Reading a nanobody interface with a Xre/MbcA/ParS-like antitoxin domain

The starting design is a nanobody that sits against a loop and nearby helix of the Antitoxin Xre/MbcA/ParS-like toxin-binding domain-containing protein from a gammaproteobacterium. None of these binders has been made or tested; all structures and binding effects are predictions.

Target: MLHTNNALINNRQSALTEAERKQQTQLIMQLFAHWRLNYKQQAIVLGLSANTETSIYLYKCGKRYLPEYRDIQDRIKHLLTIHKYLRRAYSSNKELAYRWIVTPNTDFNLCSPFDVIDQEGHMGLVKIRHYLEANQFT

Starting nanobody: QVQLQESGGGLVQAGGSLRLSCVASGRNARILDAVWFRQAPGKERKFVAAINDSGTKYAESVKGRFTISRDNAKNTVHLQMNSLKPEDTAVYYCHSKLYNSKKPYWGKGTQVTVSS

In silico complex, binder last:
């Protein structure tokens, strides 16, 4: 079960400690495993080049932490927030929460949320987060 | 009050056909879009087909066999299921966004059982 650390989501001005970097990397790789994204899809969501399979493997096995530069850190925050909203929205059905990102969505012209991110990049990820915020229901 | 009601399920032999319906009722309960999901015994609920004003989309496992359609005059969405297989056995759920609602609604589901 993935549990987000609110400090990782809400920590806007502080550099991450090594322990926080390790936890962040572990959480994101676990999230991608739950979403069942392949390495190419993981790179796309993180804004990495399509040829970063070795880097993704190193993140997965704990030998390297996710980069600290602003773009990827902002994407990581969006991803963890998206996960939080999905688990809230689908609290009784984690498979729907985990597969939402690749499921065709009528509000996205029958594209999946992943397709929106692939087509629109970082702004696509922001769009997905805002969509979930606006459609939060308990 | 707004309700979604699925119907048309039942027992059918492999290779047969069924037509599912999802009807919205209630004041201003006009269907805008719909998604069919199914939940096989012991499994999680999975996407089957979707429809909106832009078109339709299908899960790979049902493409070519199932057809989703919308009848606006009857405020109904249909799922025509042809060439049914035992693997299609599941409870089928309608999940629909209605004209004057900000949130989608779930139906209660209809059982489809395909015997070999």
């Amino acid at each position: 079960m993935l549990h987000t650390n609110n400090a990782l989501i809400n920590n806007r001005q502080s550099a991450l400690t090594e322990a926080e970097r390790k936890q962040q990397t572990q959480l994101i790789m676990q999230l991608f495993a739950h979403w069942r994204l392949n390495y190419k899809q993981q790179a796309i969501v993180l804004g990495l080049s399509a040829n970063t399979e070795t880097s993704i493997y190193l993140y997965k096995c704990g030998k390297r932490y996710l980069p600290e530069y602003r773009d990827i850190q902002d994407r990581i925050k969006h991803l963890l927030t998206i996960h939080k909203y999905l688990r809230r929205a689908y609290s009784s059905n984690k498979e729907l929460a985990y597969r939402w990102i690749v499921t065709p969505n009528t509000d996205f012209n029958l594209c999946s949320p992943f397709d929106v991110i692939d087509q629109e990049g970082h702004m696509g990820l922001v769009k997905i987060r805002h969509y979930l915020e606006a459609n939060q229901f308990t | 009050q707004v309700q979604l009601q699925e119907s048309g399920g039942g027992l059918v032999q492999a290779g047969g056909s069924l037509r599912l319906s999802c009807v919205a009722s209630g004041r201003n309960a006009r269907i805008l879009d719909a998604v069919w999901f199914r939940q096989a015994p012991g499994k999680e609920r999975k996407f089957v087909a979707a429809i909106n004003d832009s078109g339709t989309k299908y899960a790979e496992s049902v493409k070519g066999r199932f057809t989703i359609s919308r009848d606006n005059a009857k405020n109904t969405v249909h799922l025509q299921m042809n060439s049914l297989k035992p693997e299609d056995t599941a409870v089928y759920y309608c999940h629909s966004k209605l004209y004057n609602s900000k949130k989608p609604y779930w139906g209660k589901g209809t059982q489809v059982t395909v015997s070999s």

Numbering is sequential along each chain, without an antibody scheme. The binder's Asp33 (CDR1) and Asn52 (CDR2) hydrogen-bond to target Thr106, and its Lys97 (CDR3) forms a salt bridge with target Asp107. Framework residues rest on the target's Glu95, Leu96, Thr103 and Pro104. Each mutant is compared with the baseline, the best design so far, initially this one.

Does N52D/G55D/K97R compromise recognition of the target? Yes, predicted recognition suffers. Binder Asn52 and Gly55 lie by target Leu110, where new acids may be unwelcome, and the lysine paired with target Asp107 is also replaced. The mutant has no reliable placement, so the cause stays uncertain.

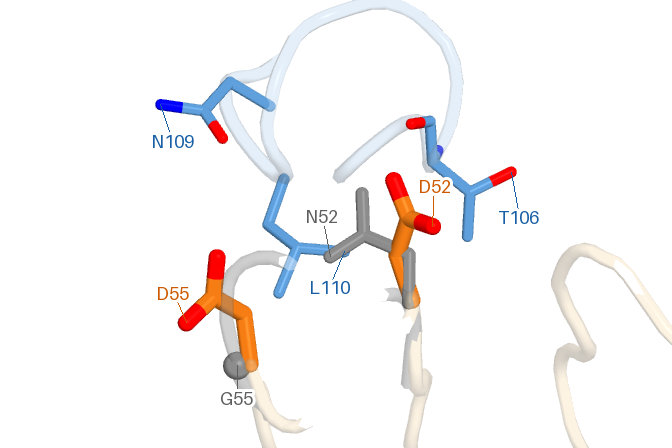
N52D and G55D laid onto the baseline pose near Thr106, Asn109 and Leu110, with old side chains gray, new ones orange and target residues blue. Dashes in these pictures mark polar contacts in a single prediction; the description keeps to bonds found in a majority of the models.

What is the call on A34R/I51L/G55R: keep, cut or indifferent? Cut; predicted binding worsens. The original residues only graze target Thr106 or Leu110. Two arginines replacing tiny residues may crowd the site, but the modelled complex is too uncertain to tell.

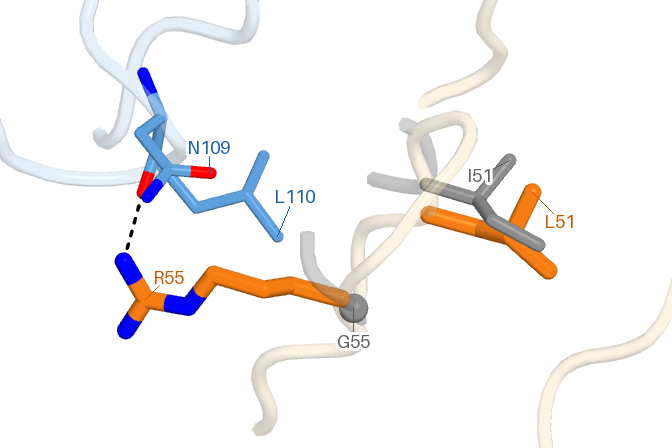
G55R and I51L near target Asn109 and Leu110.

Would I regret ordering V35I? Not really; expected binding is about unchanged. The extra carbon turns a glancing CDR1 contact with target Thr106 into packing, without evident benefit.

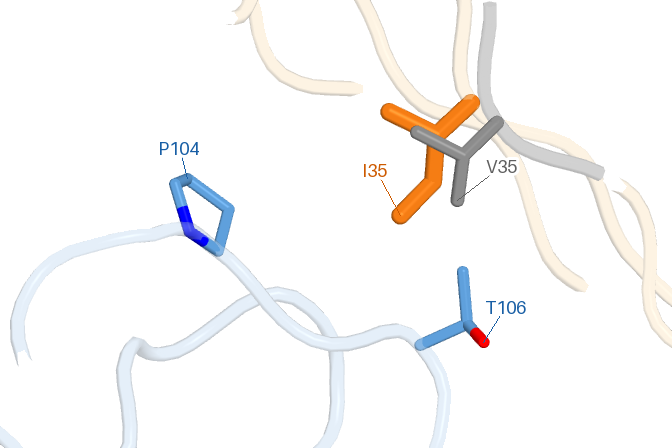
V35I beside target Pro104 and Thr106.

Does D33S/N52G/T56L weaken recognition? Yes, it is predicted to. Two binder side chains that hold target Thr106 shrink, while position 56, at the edge of target Leu110, turns hydrophobic. Lost support for the loop is plausible, though no trustworthy pose emerges.

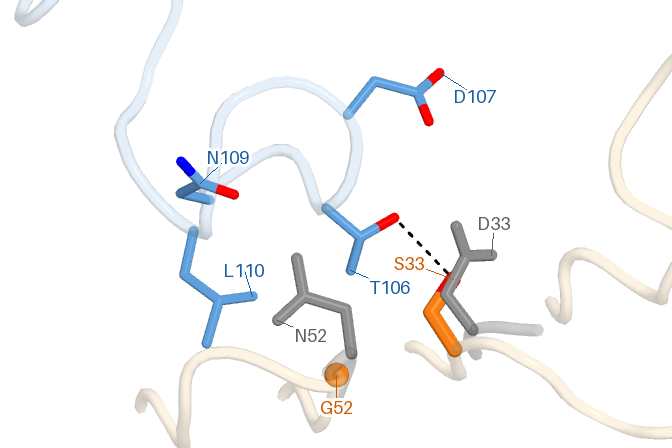
D33S and N52G with target Thr106, Asp107, Asn109 and Leu110.

Keep, cut or indifferent on N52M? Keep; predicted binding improves greatly, making this the baseline. Methionine gives up the hydrogen bond to the target's Thr106 backbone but still packs on Thr106 and Leu110. The pose shifts: binder Phe47 and Ala50 reach Leu110, and Phe37 replaces Phe47 and Lys57 against target Pro104. Binder Ser54 loses its bond to target Asn109. A flexible nonpolar side chain seems to let a hydrophobic cluster close around Leu110.

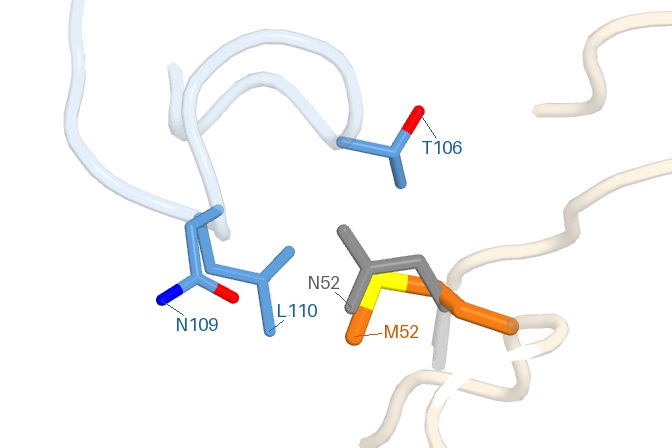
N52M with target Thr106, Asn109 and Leu110.

Is D33T/K97N/K102H an order I'd regret? Probably; computed binding is far worse. It replaces binder residues that engage target Thr106, Asp107 and Asn135, respectively. With no dependable pose, their effects cannot be separated.

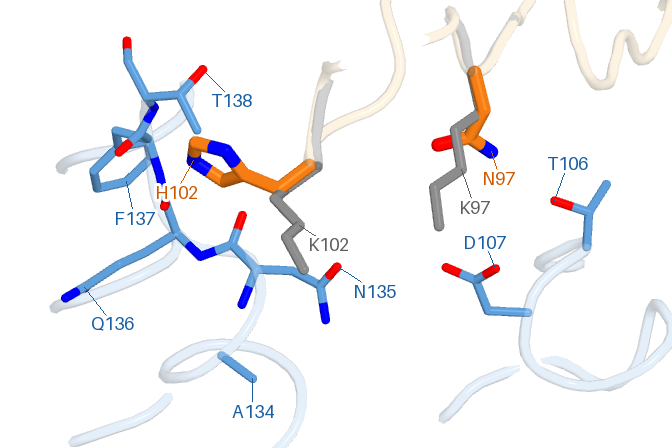
K102H and K97N laid onto the baseline pose near target Thr106, Asp107 and Asn135.

Does L32R/K103R compromise recognition? No, modelled recognition improves, and both mutations enter the baseline. Binder Leu32 had no stable contact, whereas Arg32 forms a salt bridge with target Asp107, and binder Asp33 no longer sits close to that like charge. In CDR3, Arg103 keeps the lysine's backbone hydrogen bond and packing with target Ala89 but leaves Phe137. The new charge pair is the likelier explanation, though neither mutation is tried alone.

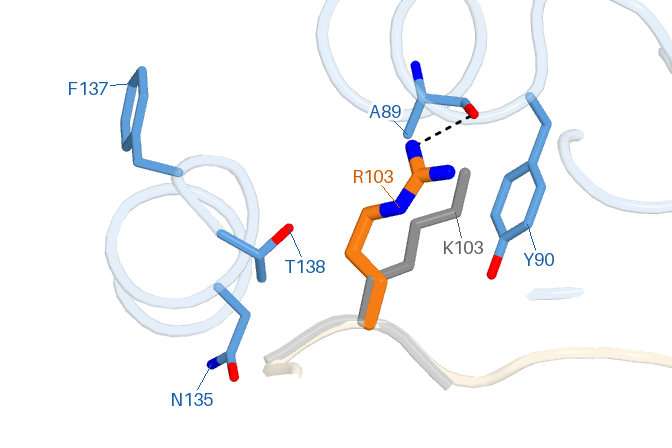
K103R near target Ala89, Tyr90 and Phe137.

What is the call on Y99R? Indifferent; predicted binding is flat. Neither side chain at this CDR3 position holds the target, and new packing of binder Pro104 on target Phe137 brings no clear gain.

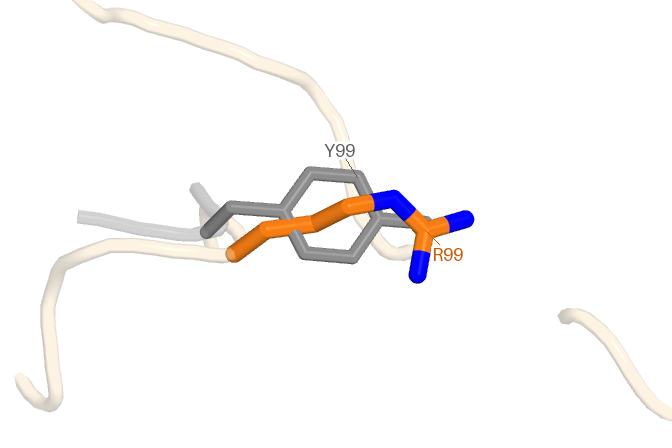
Y99R, with no target residue close enough to draw.

Would I regret S54R/Y58L/P104E? Not really; expected binding hardly moves, and the baseline stays. In CDR2, Arg54 merely brushes target Thr106 and Asn109, and position 58 remains out of contact. Binder Glu104 hydrogen-bonds to target Tyr90 and Trp100, where proline only skimmed Tyr90. Binder Asp33 nears target Asp107 again, perhaps offsetting those bonds.

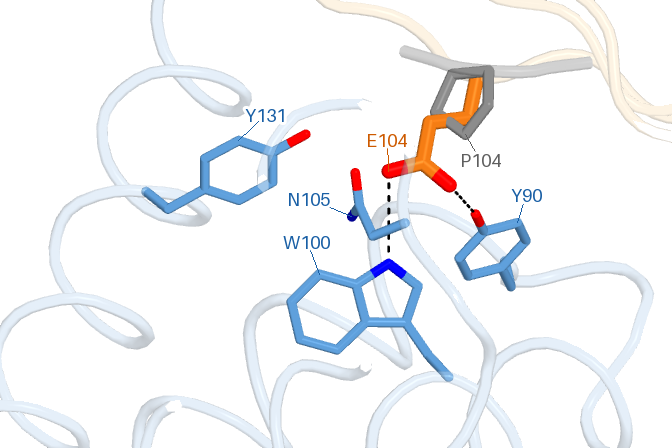
P104E with target Tyr90, Trp100, Asn105 and Tyr131.

Does V35L/K97N/K102H impair recognition? Yes, predicted recognition declines. Binder Leu35 packs more fully on target Thr106 and Leu110, but Phe47 leaves Leu110. Asn97 trades the salt bridge to target Asp107 for a hydrogen bond to Thr106, and His102 keeps target Asn135 but loses Thr138. Those losses seem to outweigh the gains.

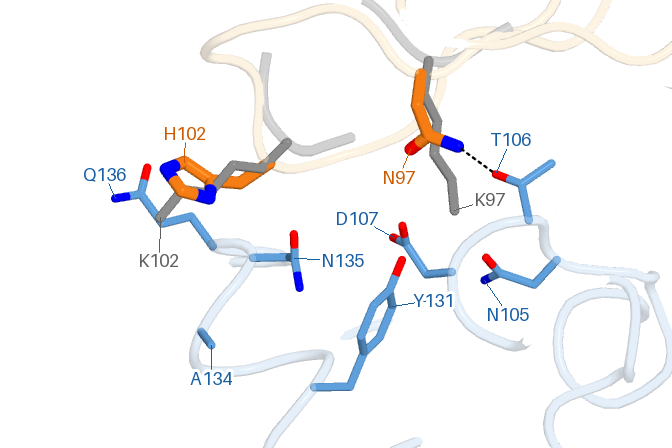
K102H and K97N near target Thr106, Asp107 and Asn135.

Keep, cut or indifferent on S101Q? Indifferent; computed binding is level. The CDR3 serine only grazes target Thr138 and glutamine finds no lasting partner, so little is at stake.

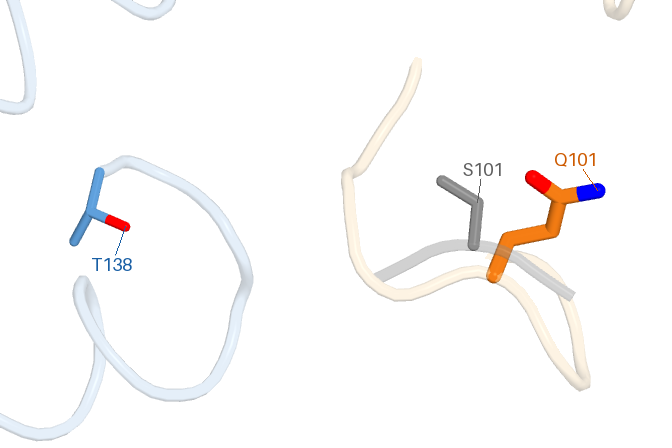
S101Q near target Thr138.

Would ordering R32K/M52N be a mistake? Probably; predicted binding falls sharply. Binder Lys32 is still positive but misses target Asp107. Asn52 regains its backbone hydrogen bond, yet binder Phe47 and Ala50 leave target Leu110, and Phe37 leaves target Pro104. This reverses the N52M rearrangement, suggesting that the packing matters more than the bond.

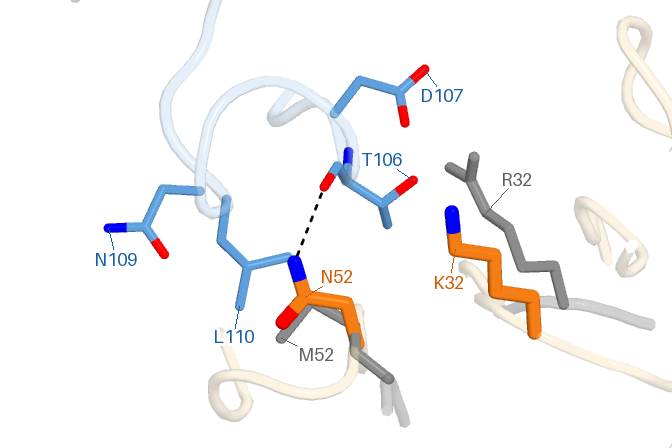
M52N and R32K with target Thr106, Asp107, Asn109 and Leu110.

Does D33Q/V35Y/R103I compromise recognition? Yes, severely, in the prediction. The binder residues bonded to target Thr106 and Ala89 are replaced, and a bulky ring arrives beside Thr106 and Leu110. Crowding or lost bonds could be responsible, but the mutant cannot be placed with confidence.

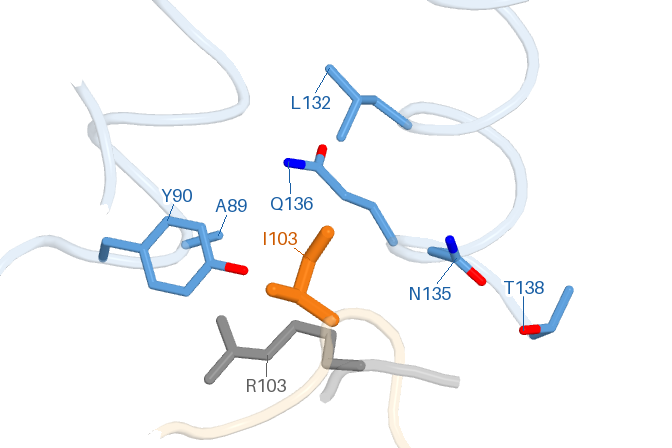
R103I near target Ala89, Tyr90 and Asn135.

What is the call on L98I/S101L/P104E? Keep; predicted binding improves, and all three CDR3 mutations join the baseline. Ile98 and Leu101 make no persistent target contact. Glu104 accepts hydrogen bonds from target Tyr90 and Trp100 and also packs on Phe137, although binder Asp33 again nears target Asp107. The same bonds gave no net gain in S54R/Y58L/P104E, so the accompanying mutations may matter, perhaps by shaping the loop.

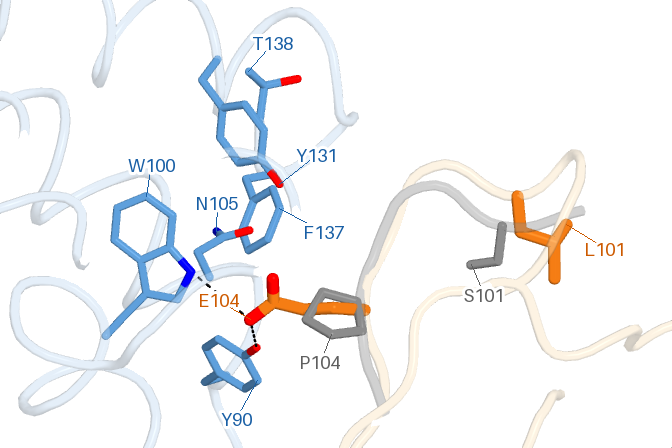
P104E and S101L with target Tyr90, Trp100, Phe137 and Thr138.

Would I regret K97M/K102H/R103L? Probably; expected binding is much worse. In this baseline, binder Lys97 hydrogen-bonds to target Asn105 and Thr106 and packs on Asp107, Lys102 lies on target Asn135 and Gln136, and Arg103 bonds to target Ala89. Methionine and leucine side chains cannot donate such bonds, but without a credible pose that explanation is tentative.

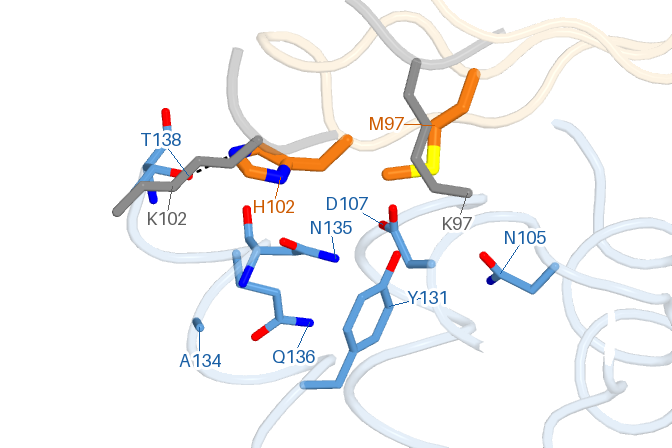
K97M and K102H near target Asn105, Asp107, Asn135 and Gln136.

Does K97G/E104D weaken recognition? Yes, modelled recognition drops steeply. Binder Gly97 loses the lysine's hold on target Asn105, Thr106 and Asp107. Asp104 keeps glutamate's charge but only grazes target Tyr90, apparently too short to reach Trp100 and Phe137. Either loss could account for the drop.

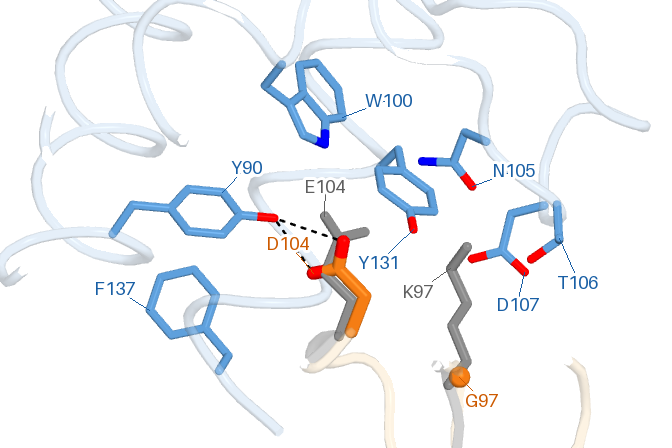
E104D and K97G with target Tyr90, Trp100, Asn105 and Asp107.

Keep, cut or indifferent on R32H/M52Q? Cut; predicted binding worsens greatly. Binder His32 makes no salt bridge to target Asp107. Gln52, about methionine's size but polar, keeps target Thr106 and loses Leu110, suggesting that size alone is insufficient. Binder Glu104 also leaves target Phe137, while gaining a bond to Asn105.

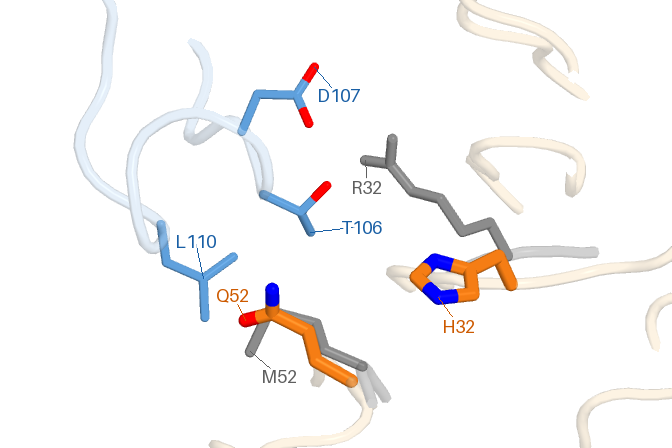
M52Q and R32H with target Thr106, Asp107 and Leu110.

Is R32K/K97Q an order I'd regret? Probably; computed binding is far worse. Binder Lys32 again misses target Asp107. Gln97 hydrogen-bonds to Asp107 but gives up target Asn105 and Thr106, leaving neither position with a positive charge on that acid. New bonds from binder Glu104 to target Asn105 and Tyr131 do not compensate.

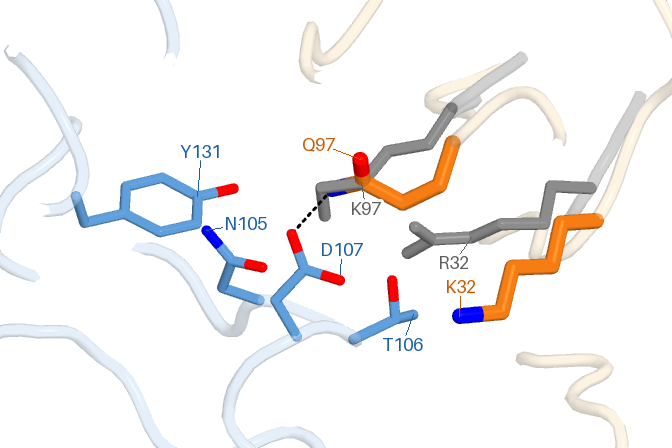
K97Q and R32K with target Asn105, Thr106, Asp107 and Tyr131.

The best design is the L98I/S101L/P104E mutant, which also carries N52M and L32R/K103R. It is predicted to bind far better than the start, with a confidently modelled interface.

Final nanobody: QVQLQESGGGLVQAGGSLRLSCVASGRNARIRDAVWFRQAPGKERKFVAAIMDSGTKYAESVKGRFTISRDNAKNTVHLQMNSLKPEDTAVYYCHSKIYNLKREYWGKGTQVTVSS

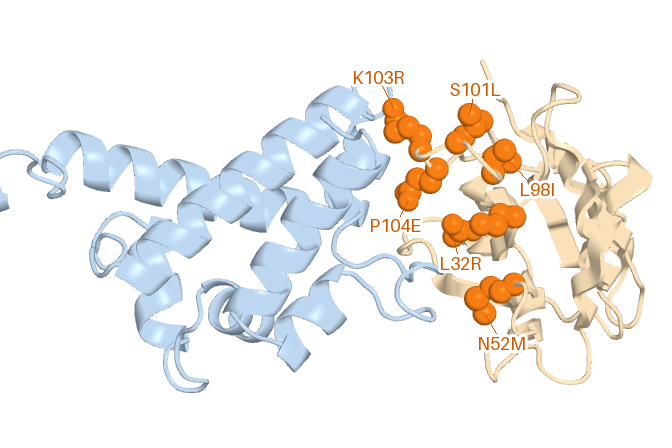
The final complex, target pale blue and binder pale orange, with side chains that differ from the start as orange spheres.

The predictions favor a binder that grips the target loop from Thr103 to Leu110. Target Leu110 suits nonpolar packing from binder Met52, Phe47 and Ala50, while binder Phe37 covers target Thr103 and Pro104. Target Asp107 suits arginine at binder position 32, where lysine and histidine fail to engage. Binder Lys97 and Asp33 supply hydrogen bonds to the same loop.

Beside that core, the predictions favor the reach of binder Glu104 toward target Tyr90 and Trp100, a long donor at 103 for the target's Ala89 backbone, and Lys102 along target Asn135 and Gln136. In the framework, Glu44 pairs with target Arg36 and Arg99, and Trp106 packs on target Tyr90 and Leu96.

They disfavor polar residues or glycine at binder position 52, shortening Glu104, and replacing Arg32 or Lys97, although this evidence comes mostly from combined mutations. Single changes at 35, 99 and 101 offer little predicted benefit.